# Variants of a nanobody designed against a protein-tyrosine-phosphatase

The starting design was a 120-residue nanobody (VHH) that sat mainly against loops of its target, a protein-tyrosine-phosphatase, using all three complementarity-determining regions (CDRs) and part of its framework. All structures and effects on binding described here were computed by a structure prediction model, not measured in a laboratory.

Target sequence: MGSSKFAIYPLEVGAGQVALSPIPGRSGAYETDLSAVLHWAPDLVLTMTTQSELDRMGATNFGDDLAAVGIQWRHLPIVDFGAPDNHIKAMWGEVSRGSADVLANSGKILIHCFGGCGRSGMVALRLMVEAGEAPDLALKRLRQTRPCAVETEDQQEWAANPSV

Starting design: EVQLVESGGGLVQPGGSLTLSCAASGSSLSDYSLAWYRQAPGKKRELVAGIDPDGDTHYMDSVKGRFTISRDNAKNSVYLQMNSLRAEDTAVYYCAAKRELGGSGYVFYWGQGTLVTVSS

The two are predicted to dock like this:
């Protein structure tokens, strides 16, 4: 049995793809996990972990490593178990527009948190809803790909209600 | 499989202190991320504080400086020390535990809750 706790869970959203993953470094080997990310070749990576979580997994330079190969990186740190605070909500308009542009051009977005479940599932669901999917159906489809996606009621509420 | 049982709730005056405990049975908590939530009457359950397996903590803004989450893996327990309590802290408090089970599964467990009432 390998020690791999890192995998990429893709699904189609709009004209493009969204994928969930755990934090690179989760397998015990950041460089191996980074290579898996680079092989999947996202156009945009959204990081939902705190900087402290990245540092502990050997992923301190993740943003720089992505930038070095031309992959866009956006860091939206959300505490574990959490949903966006006012600061993240204020950033979301720009991130949402950038994500929509990537998807409209048949691009690929990787969204990760620590486990690839709660925080990243919430953001994936939000993008699916913003792409026009009904929230209940979007969540069902997302969980067919990643059963643990969206861990809390607060996460689901934010994702399902983009206008409020 | 994992069962979480909260205790330590009760009636306390504003400005007072309480320590909540959450004991686990069925499995060791050492690899779990742990959290305390609360649910006030008529409101939705909200995250209060979290602690990861390495001991790093985070708090909602309204409790920072007043509440402290801690874990004791030897006692298979997580704690919430609540100081300088206010009426708005009145709620049922729940502990939560989550972890990945290798590449095959993911678990999230809730306790049954313990009531904290802050009232003069």

Residues are numbered sequentially along each chain, not by an antibody scheme. Target Phe81 lay among binder Ser33, Ala35, Tyr37, Leu47, Lys98 and Phe108. In CDR2, Asp52, Asp54 and Asp56 formed salt bridges with target Arg56, while His58 rested on target Val79 and Asp80. In CDR3, Lys98 paired with target Asp80 and Glu151, Glu100 paired with target Arg26 and Arg146, and Tyr106 lay against target Cys148 and Glu151. Framework Lys44 formed a salt bridge with target Glu157.

Each variant was made from, and compared with, the best design so far, called the reference. Mutations always refer to the binder.

(1) The variant carrying S33N, K98Y and F108V ranked far lower than the starting design. All three original residues had touched target Phe81, and Lys98 had also bridged target Asp80 and Glu151. No reliable binding pose was predicted. Losing a positive charge between two carboxylates while reshaping the pocket around the phenyl ring was a plausible cause, although the mutations were not tested separately.

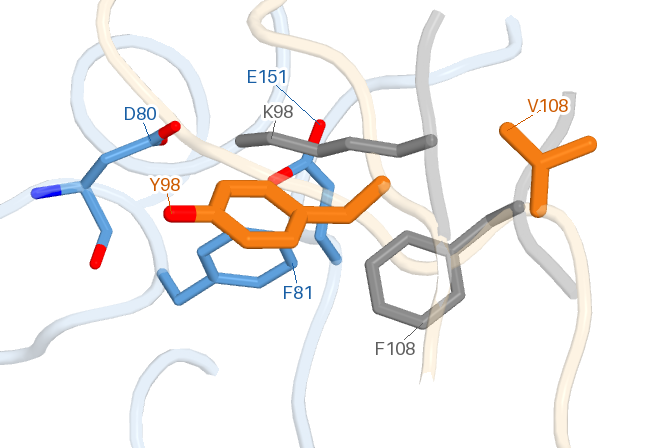
K98Y and F108V overlaid on the reference pose near target Asp80, Phe81 and Glu151, with old side chains gray, new ones orange and target residues blue. The close-ups each come from a single predicted structure, whose polar contacts are dashed; the text counts only contacts that most of the models share.

(2) Together, L29I and H58F were expected to reduce affinity sharply. Leu29 in CDR1 had made no persistent contact, whereas His58 in CDR2 had lain against target Val79 and Asp80 and hydrogen-bonded to the Asp80 backbone. The variant could not be placed with confidence. Phenylalanine kept a ring but lacked the nitrogens of histidine, so lost polarity may have contributed.

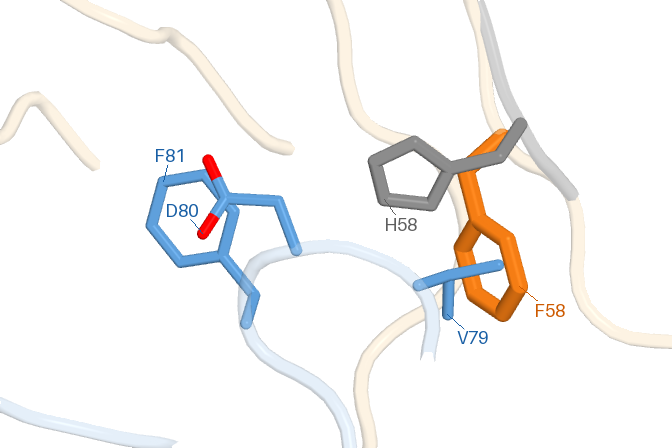
H58F superimposed on the reference pose beside target Val79, Asp80 and Phe81.

(3) With E100Y and F108L in CDR3, the design ranked much lower. Binder Glu100 had formed salt bridges with target Arg26 and Arg146, and Phe108 had contacted target Phe81 and Glu151. The new contacts were uncertain, but tyrosine could not supply the negative charge, and leucine presumably covered the target ring less well.

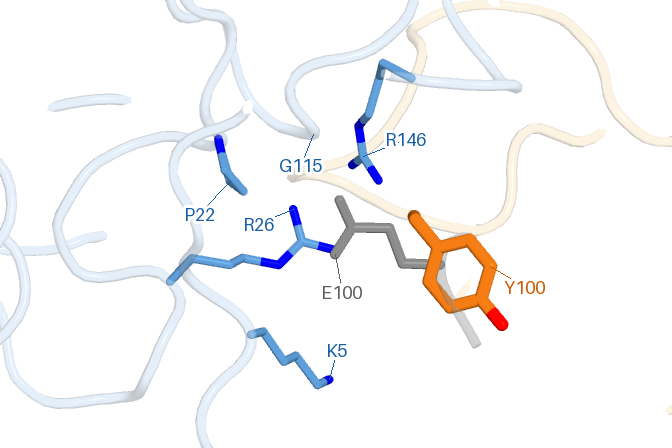
E100Y on the reference pose, with target Arg26, Gly115 and Arg146.

(4) A large reduction in affinity was predicted for E100Q with Y106R. Glutamine removed the charge that had paired with target Arg26 and Arg146, and arginine replaced a ring lying on target Cys148 and Glu151. No dependable pose emerged. Both mutations made CDR3 more positive, which may have suited the nearby target arginines poorly.

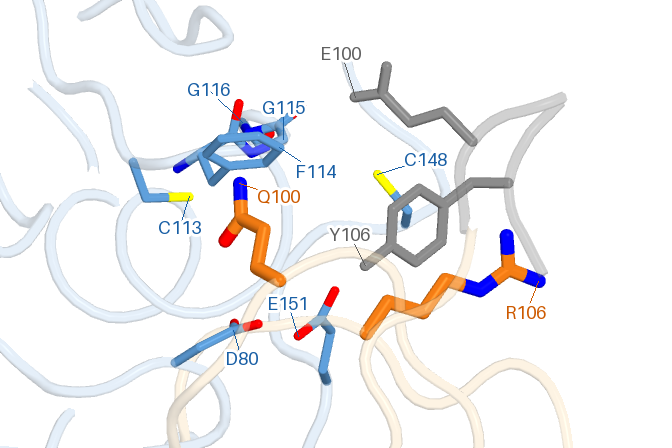
Y106R and E100Q on the reference pose, among target residues including Gly115, Cys148 and Glu151.

(5) The combination of D52E and Y106I ranked far higher and became the reference. Binder Ile106 contacted target Cys148 and Glu151 as tyrosine had, suggesting that a smaller aliphatic group sufficed there. Binder residue 52 gave up its salt bridge with target Arg56 and lay against the like-charged target Asp80. The hydrogen bond from binder His58 and the contact of binder Phe108 with target Glu151 were also lost. These contacts did not explain the gain.

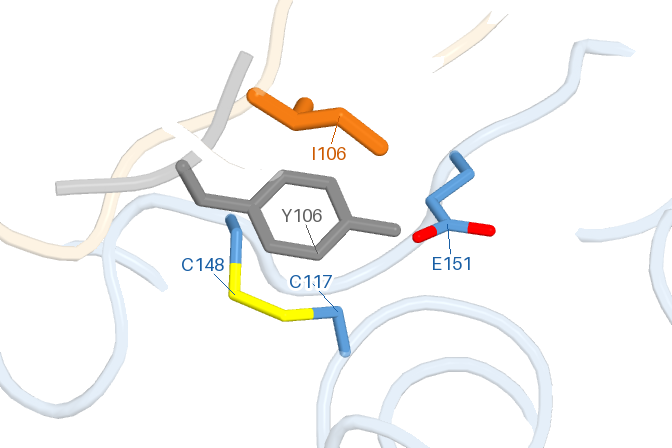
Y106I beside target Cys117, Cys148 and Glu151.

(6) Adding D56Y and G103D was expected to enhance affinity, and both were carried forward. Binder residue 56 traded a hydrogen bond to target Ser52 and a salt bridge with target Arg56 for ring packing against both. In CDR3, Asp103 formed a salt bridge with target Arg146 where glycine had made no lasting contact, and Gly102 gained a backbone-to-backbone hydrogen bond with target Cys148. This anchoring may have outweighed the packing lost between binder Asp54 and target Arg56, and between binder Ile106 and target Cys148.

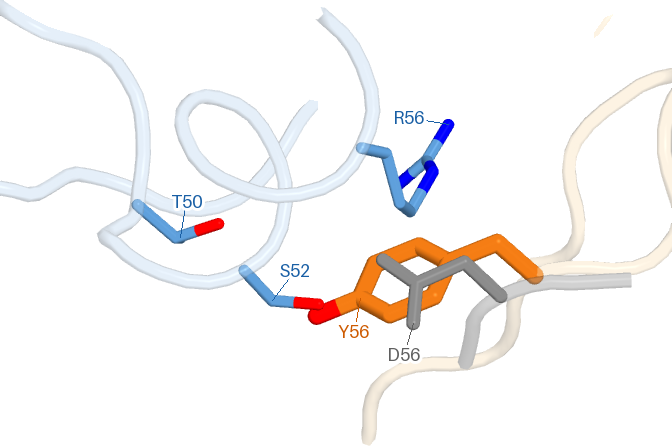
D56Y with target Thr50, Ser52 and Arg56.

(7) G102F with G105D ranked far below the new reference, variant 6. Binder Gly102 had bonded to the backbone of target Cys148, and Gly105 had grazed target Pro147 and Cys148. The prediction gave no trustworthy pose. Glycine permits close approach and unusual backbone angles, so side chains here may have distorted CDR3.

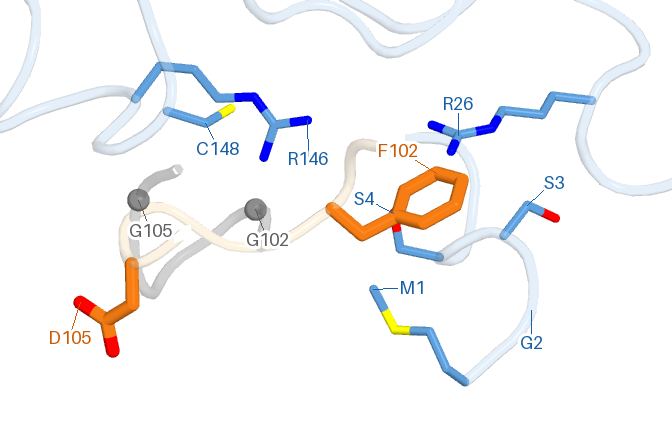
G102F and G105D overlaid on the reference pose, with target Arg26, Arg146 and Cys148.

(8) Introducing E100Y and I106P was expected to reduce affinity greatly. In the reference, binder Glu100 now rested on target Cys117, and Ile106 on target Glu151. The variant's contacts could not be established. Proline may have strained the loop backbone, or tyrosine may have been too bulky for its site.

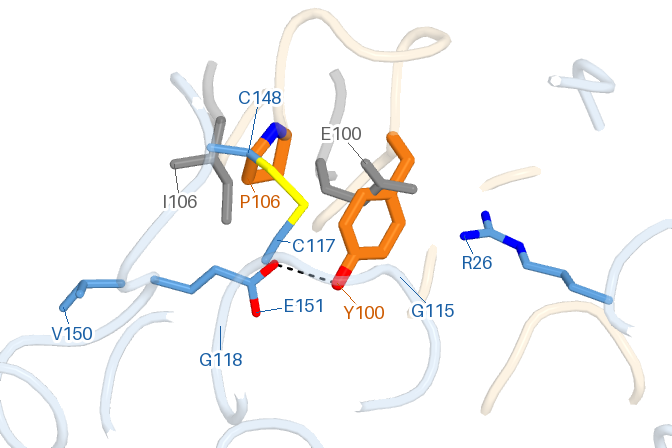
E100Y and I106P near target Cys117, Cys148 and Glu151.

(9) The triple mutation A35Y, Y56R and G102K ranked much lower. The binder adopted a different pose, in which its residue 35 met target His39 instead of Phe81. Binder residue 56 left target Ser52 and Arg56, and binder residue 102 lost its bond to target Cys148, neither finding a stable partner. Crowding of the Phe81 pocket and repulsion from the target arginines were both possible causes.

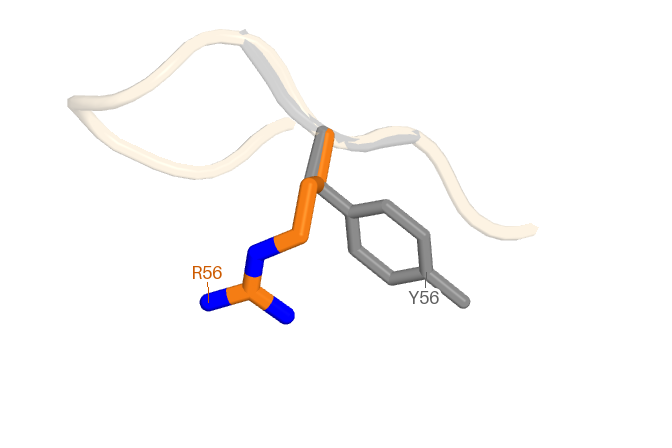
Y56R with the earlier binder laid onto the variant's pose and no target residue near enough to draw.

(10) D103G combined with I106R was predicted to reduce affinity substantially. Restoring glycine removed the salt bridge with target Arg146, leaving only a glancing contact with target Pro147. Binder Arg106 lay on target Cys148 rather than Glu151, close to the like charge of target Arg143, and binder Gly102 lost its backbone bond. Binder Glu100 regained a salt bridge with target Arg146, which apparently did not compensate.

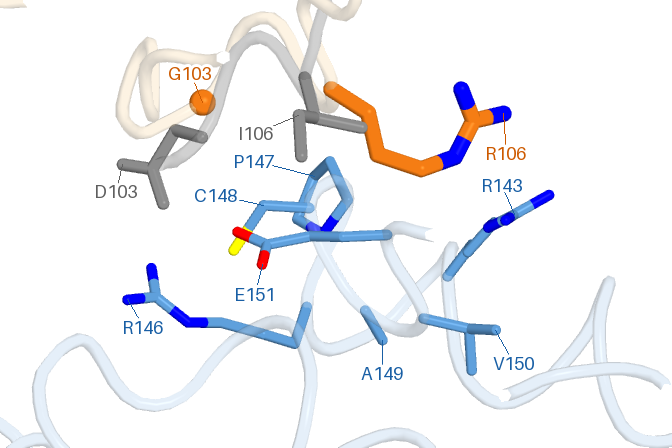
I106R and D103G with target Arg143, Arg146, Pro147, Cys148 and Glu151.

(11) The H58L and G102I variant ranked far lower. In the reference, binder His58 lay on target Val79 and Asp80 and again bonded to the Asp80 backbone, while binder Gly102 bonded to target Cys148. No pose was reliably assigned. Leucine could not form a side-chain hydrogen bond, and branched isoleucine may have held the CDR3 backbone away from the target.

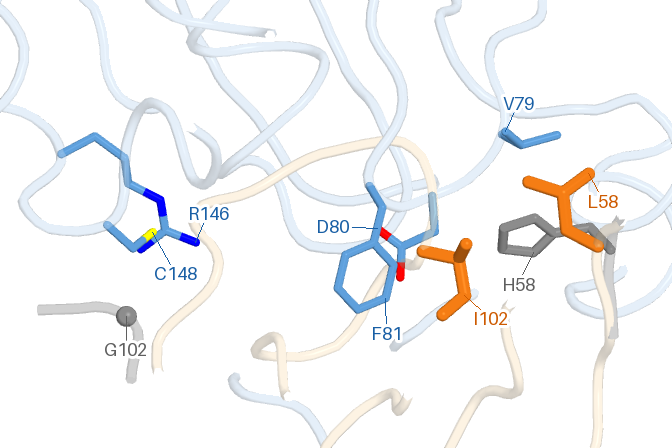
H58L and G102I on the reference pose, near target Val79, Asp80, Arg146 and Cys148.

(12) For L34F with G105T, a marked reduction in affinity was expected. Binder residue 34 only brushed target Phe81 before and after, but Thr105 lost glycine's light contact with target Pro147 and Cys148. Binder Gly102 lost its backbone bond and Glu100 left target Cys117, while binder Glu52 shifted from target Asp80 to a salt bridge with target Arg56, near the like-charged target Glu53. The pattern suggested that CDR3 had been displaced.

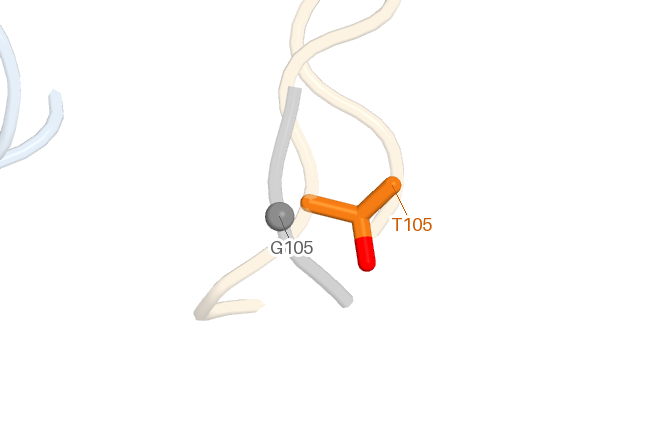
G105T with the earlier binder superimposed on the variant's pose and no target residue within drawing range.

(13) A35L and G105W produced a design that ranked much lower. Binder Ala35 had lined the pocket for target Phe81, and Gly105 had skimmed target Pro147 and Cys148. Both mutations added considerable bulk next to the target, so crowding was a reasonable inference, though there was no credible pose to confirm it.

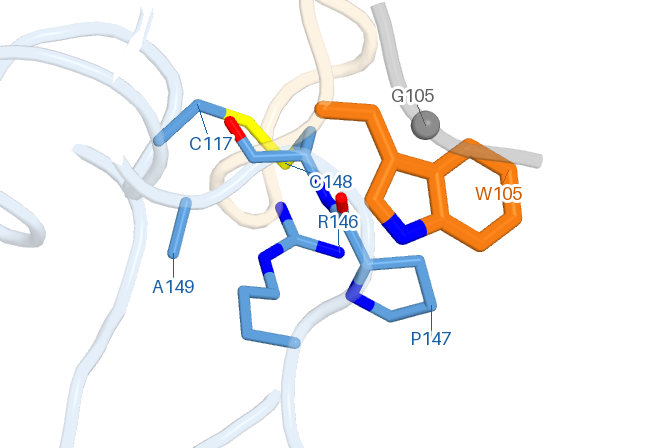
G105W overlaid on the reference pose beside target Arg146, Pro147 and Cys148.

(14) The pair E100F and D103Y was expected to reduce affinity strongly. Binder Glu100 had touched target Cys117, and Asp103 had paired with target Arg146. The variant's position was uncertain. Exchanging both carboxylates for aromatic rings ruled out that salt bridge and probably left CDR3 poorly matched to this basic patch.

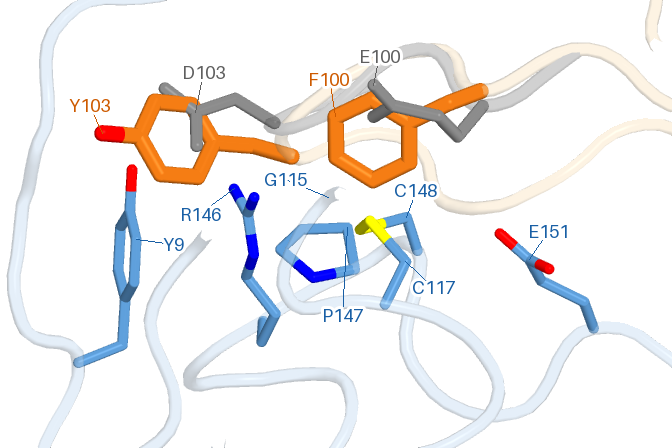
E100F and D103Y on the reference pose, with target Cys117, Arg146 and Pro147.

(15) With L34Y, A35I and Y56W, the variant ranked far below the reference. Binder Ala35 had contacted target Phe81, Leu34 had scarcely reached it, and Tyr56 had covered target Ser52 and Arg56. No convincing complex was predicted. As in variants 9 and 13, a larger residue 35 may have obstructed the pocket, so tryptophan at position 56 could not be judged separately.

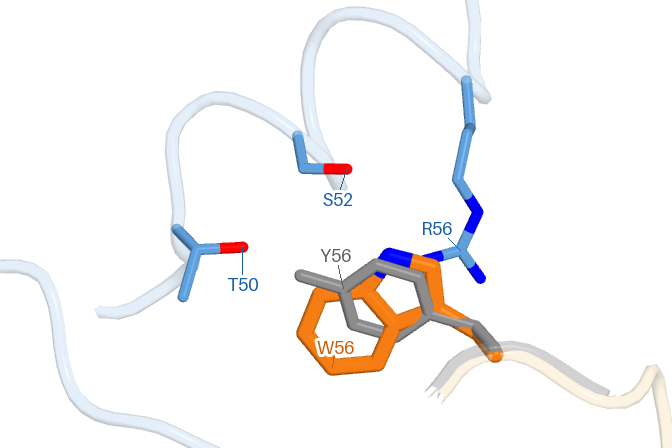
Y56W superimposed on the reference pose near target Thr50, Ser52 and Arg56.

(16) Affinity was expected to be greatly reduced by I106R and F108L. Binder Ile106 had rested on target Glu151, and Phe108 on target Phe81 and Thr152. The new contacts were unresolved. Arginine may again have approached target Arg143, as in variant 10, while leucine removed an aromatic wall of the Phe81 pocket.

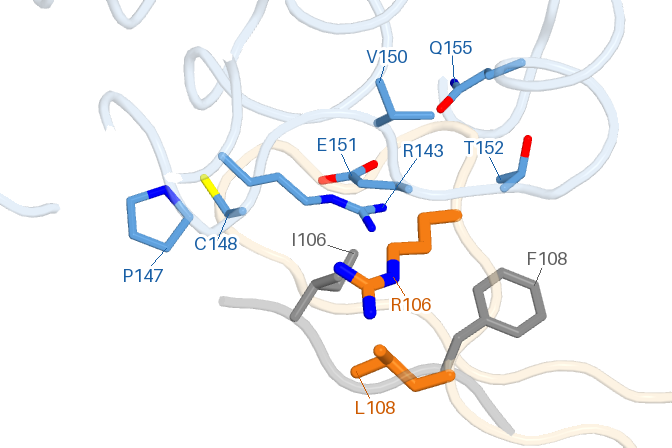
I106R and F108L on the reference pose, with target Arg143, Glu151 and Thr152.

(17) R99I together with E100K ranked far lower. Binder Arg99 had no consistent target contact, and Glu100 had lain against target Cys117. The variant could not be positioned reliably. Reversing the charge at a position within reach of target Arg146 may have been unfavorable, although an effect of Ile99 on loop shape was also possible.

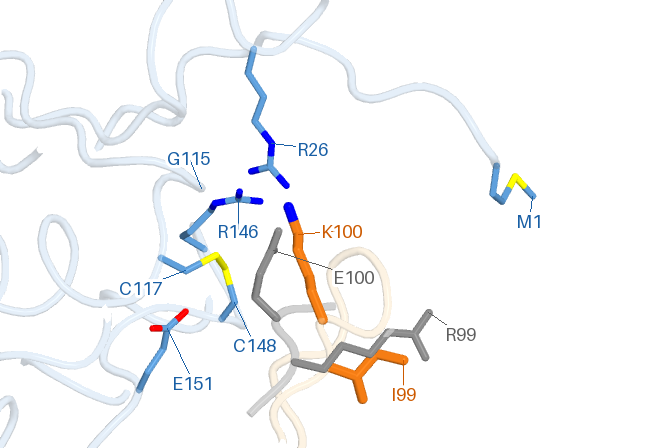
E100K and R99I with target Arg26, Cys117 and Arg146.

(18) The variant bearing E52D, Y56F and T57A ranked higher and became the reference. Returning binder residue 52 to aspartate withdrew its charge from target Asp80 and left it just touching target Arg56. Binder Phe56 kept the packing on that arginine but not on target Ser52, and binder residue 57 had no regular contact before or after. The salt bridge from binder Asp54 to target Arg56 disappeared, as did the contact of binder Phe108 with target Thr152. Relief of repulsion may have helped, but Glu52 had itself arrived in a higher-ranking variant, and no single mutation could be credited.

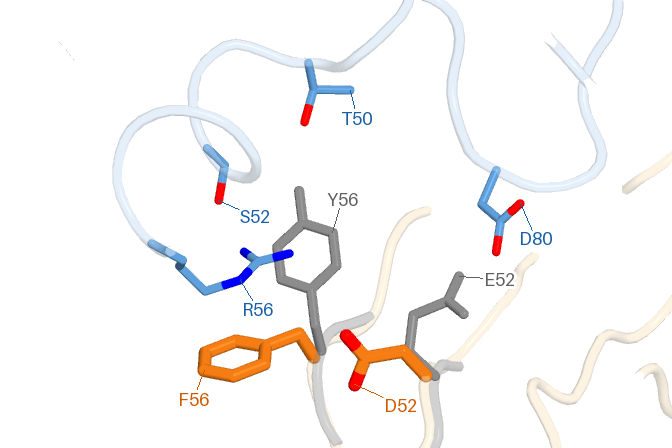
Y56F and E52D beside target Thr50, Ser52, Arg56 and Asp80.

Variant 18 was the best design overall. It ranked far higher than the start, had a confidently predicted interface, and differed from the start by D56F, T57A, G103D and Y106I.

Final design: EVQLVESGGGLVQPGGSLTLSCAASGSSLSDYSLAWYRQAPGKKRELVAGIDPDGFAHYMDSVKGRFTISRDNAKNSVYLQMNSLRAEDTAVYYCAAKRELGDSGIVFYWGQGTLVTVSS

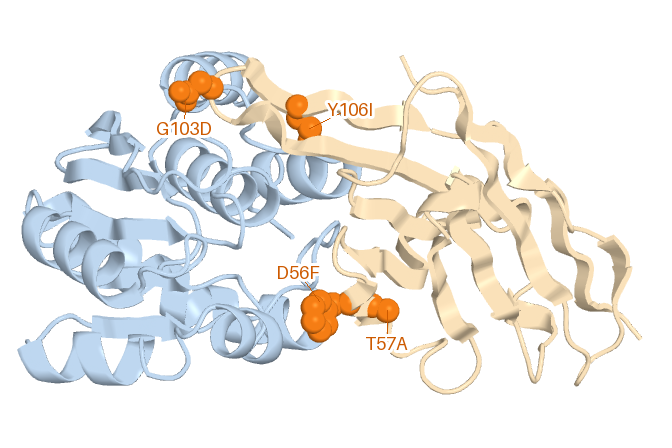
The whole final complex, with the target pale blue, the binder pale orange and side chains that differ from the start as orange spheres.

The predictions favored a binder that enclosed target Phe81 with small residues at 33 and 35 and the larger side chains of Tyr37, Leu47 and Phe108. Around that pocket, binder Lys98 paired with target Asp80 and Glu151, His58 bonded to the target backbone, and Lys44 paired with target Glu157. The higher-ranking designs placed phenylalanine or tyrosine at 56 against target Arg56, aspartate at 103 against target Arg146, and isoleucine at 106 against target Glu151. They kept glycines at 102 and 105, with the former bonding to the backbone of target Cys148. They also kept Glu100, despite its final proximity to the acidic target residues Asp80 and Glu151.

Because mutations were always made in combination, each positional preference remained an inference. With that limit, the predictions disfavored bulk at binder position 35, side chains at 102 or 105, added positive charge at 56, 100 or 106, and replacement of His58, Lys98, Glu100, Asp103 or Phe108.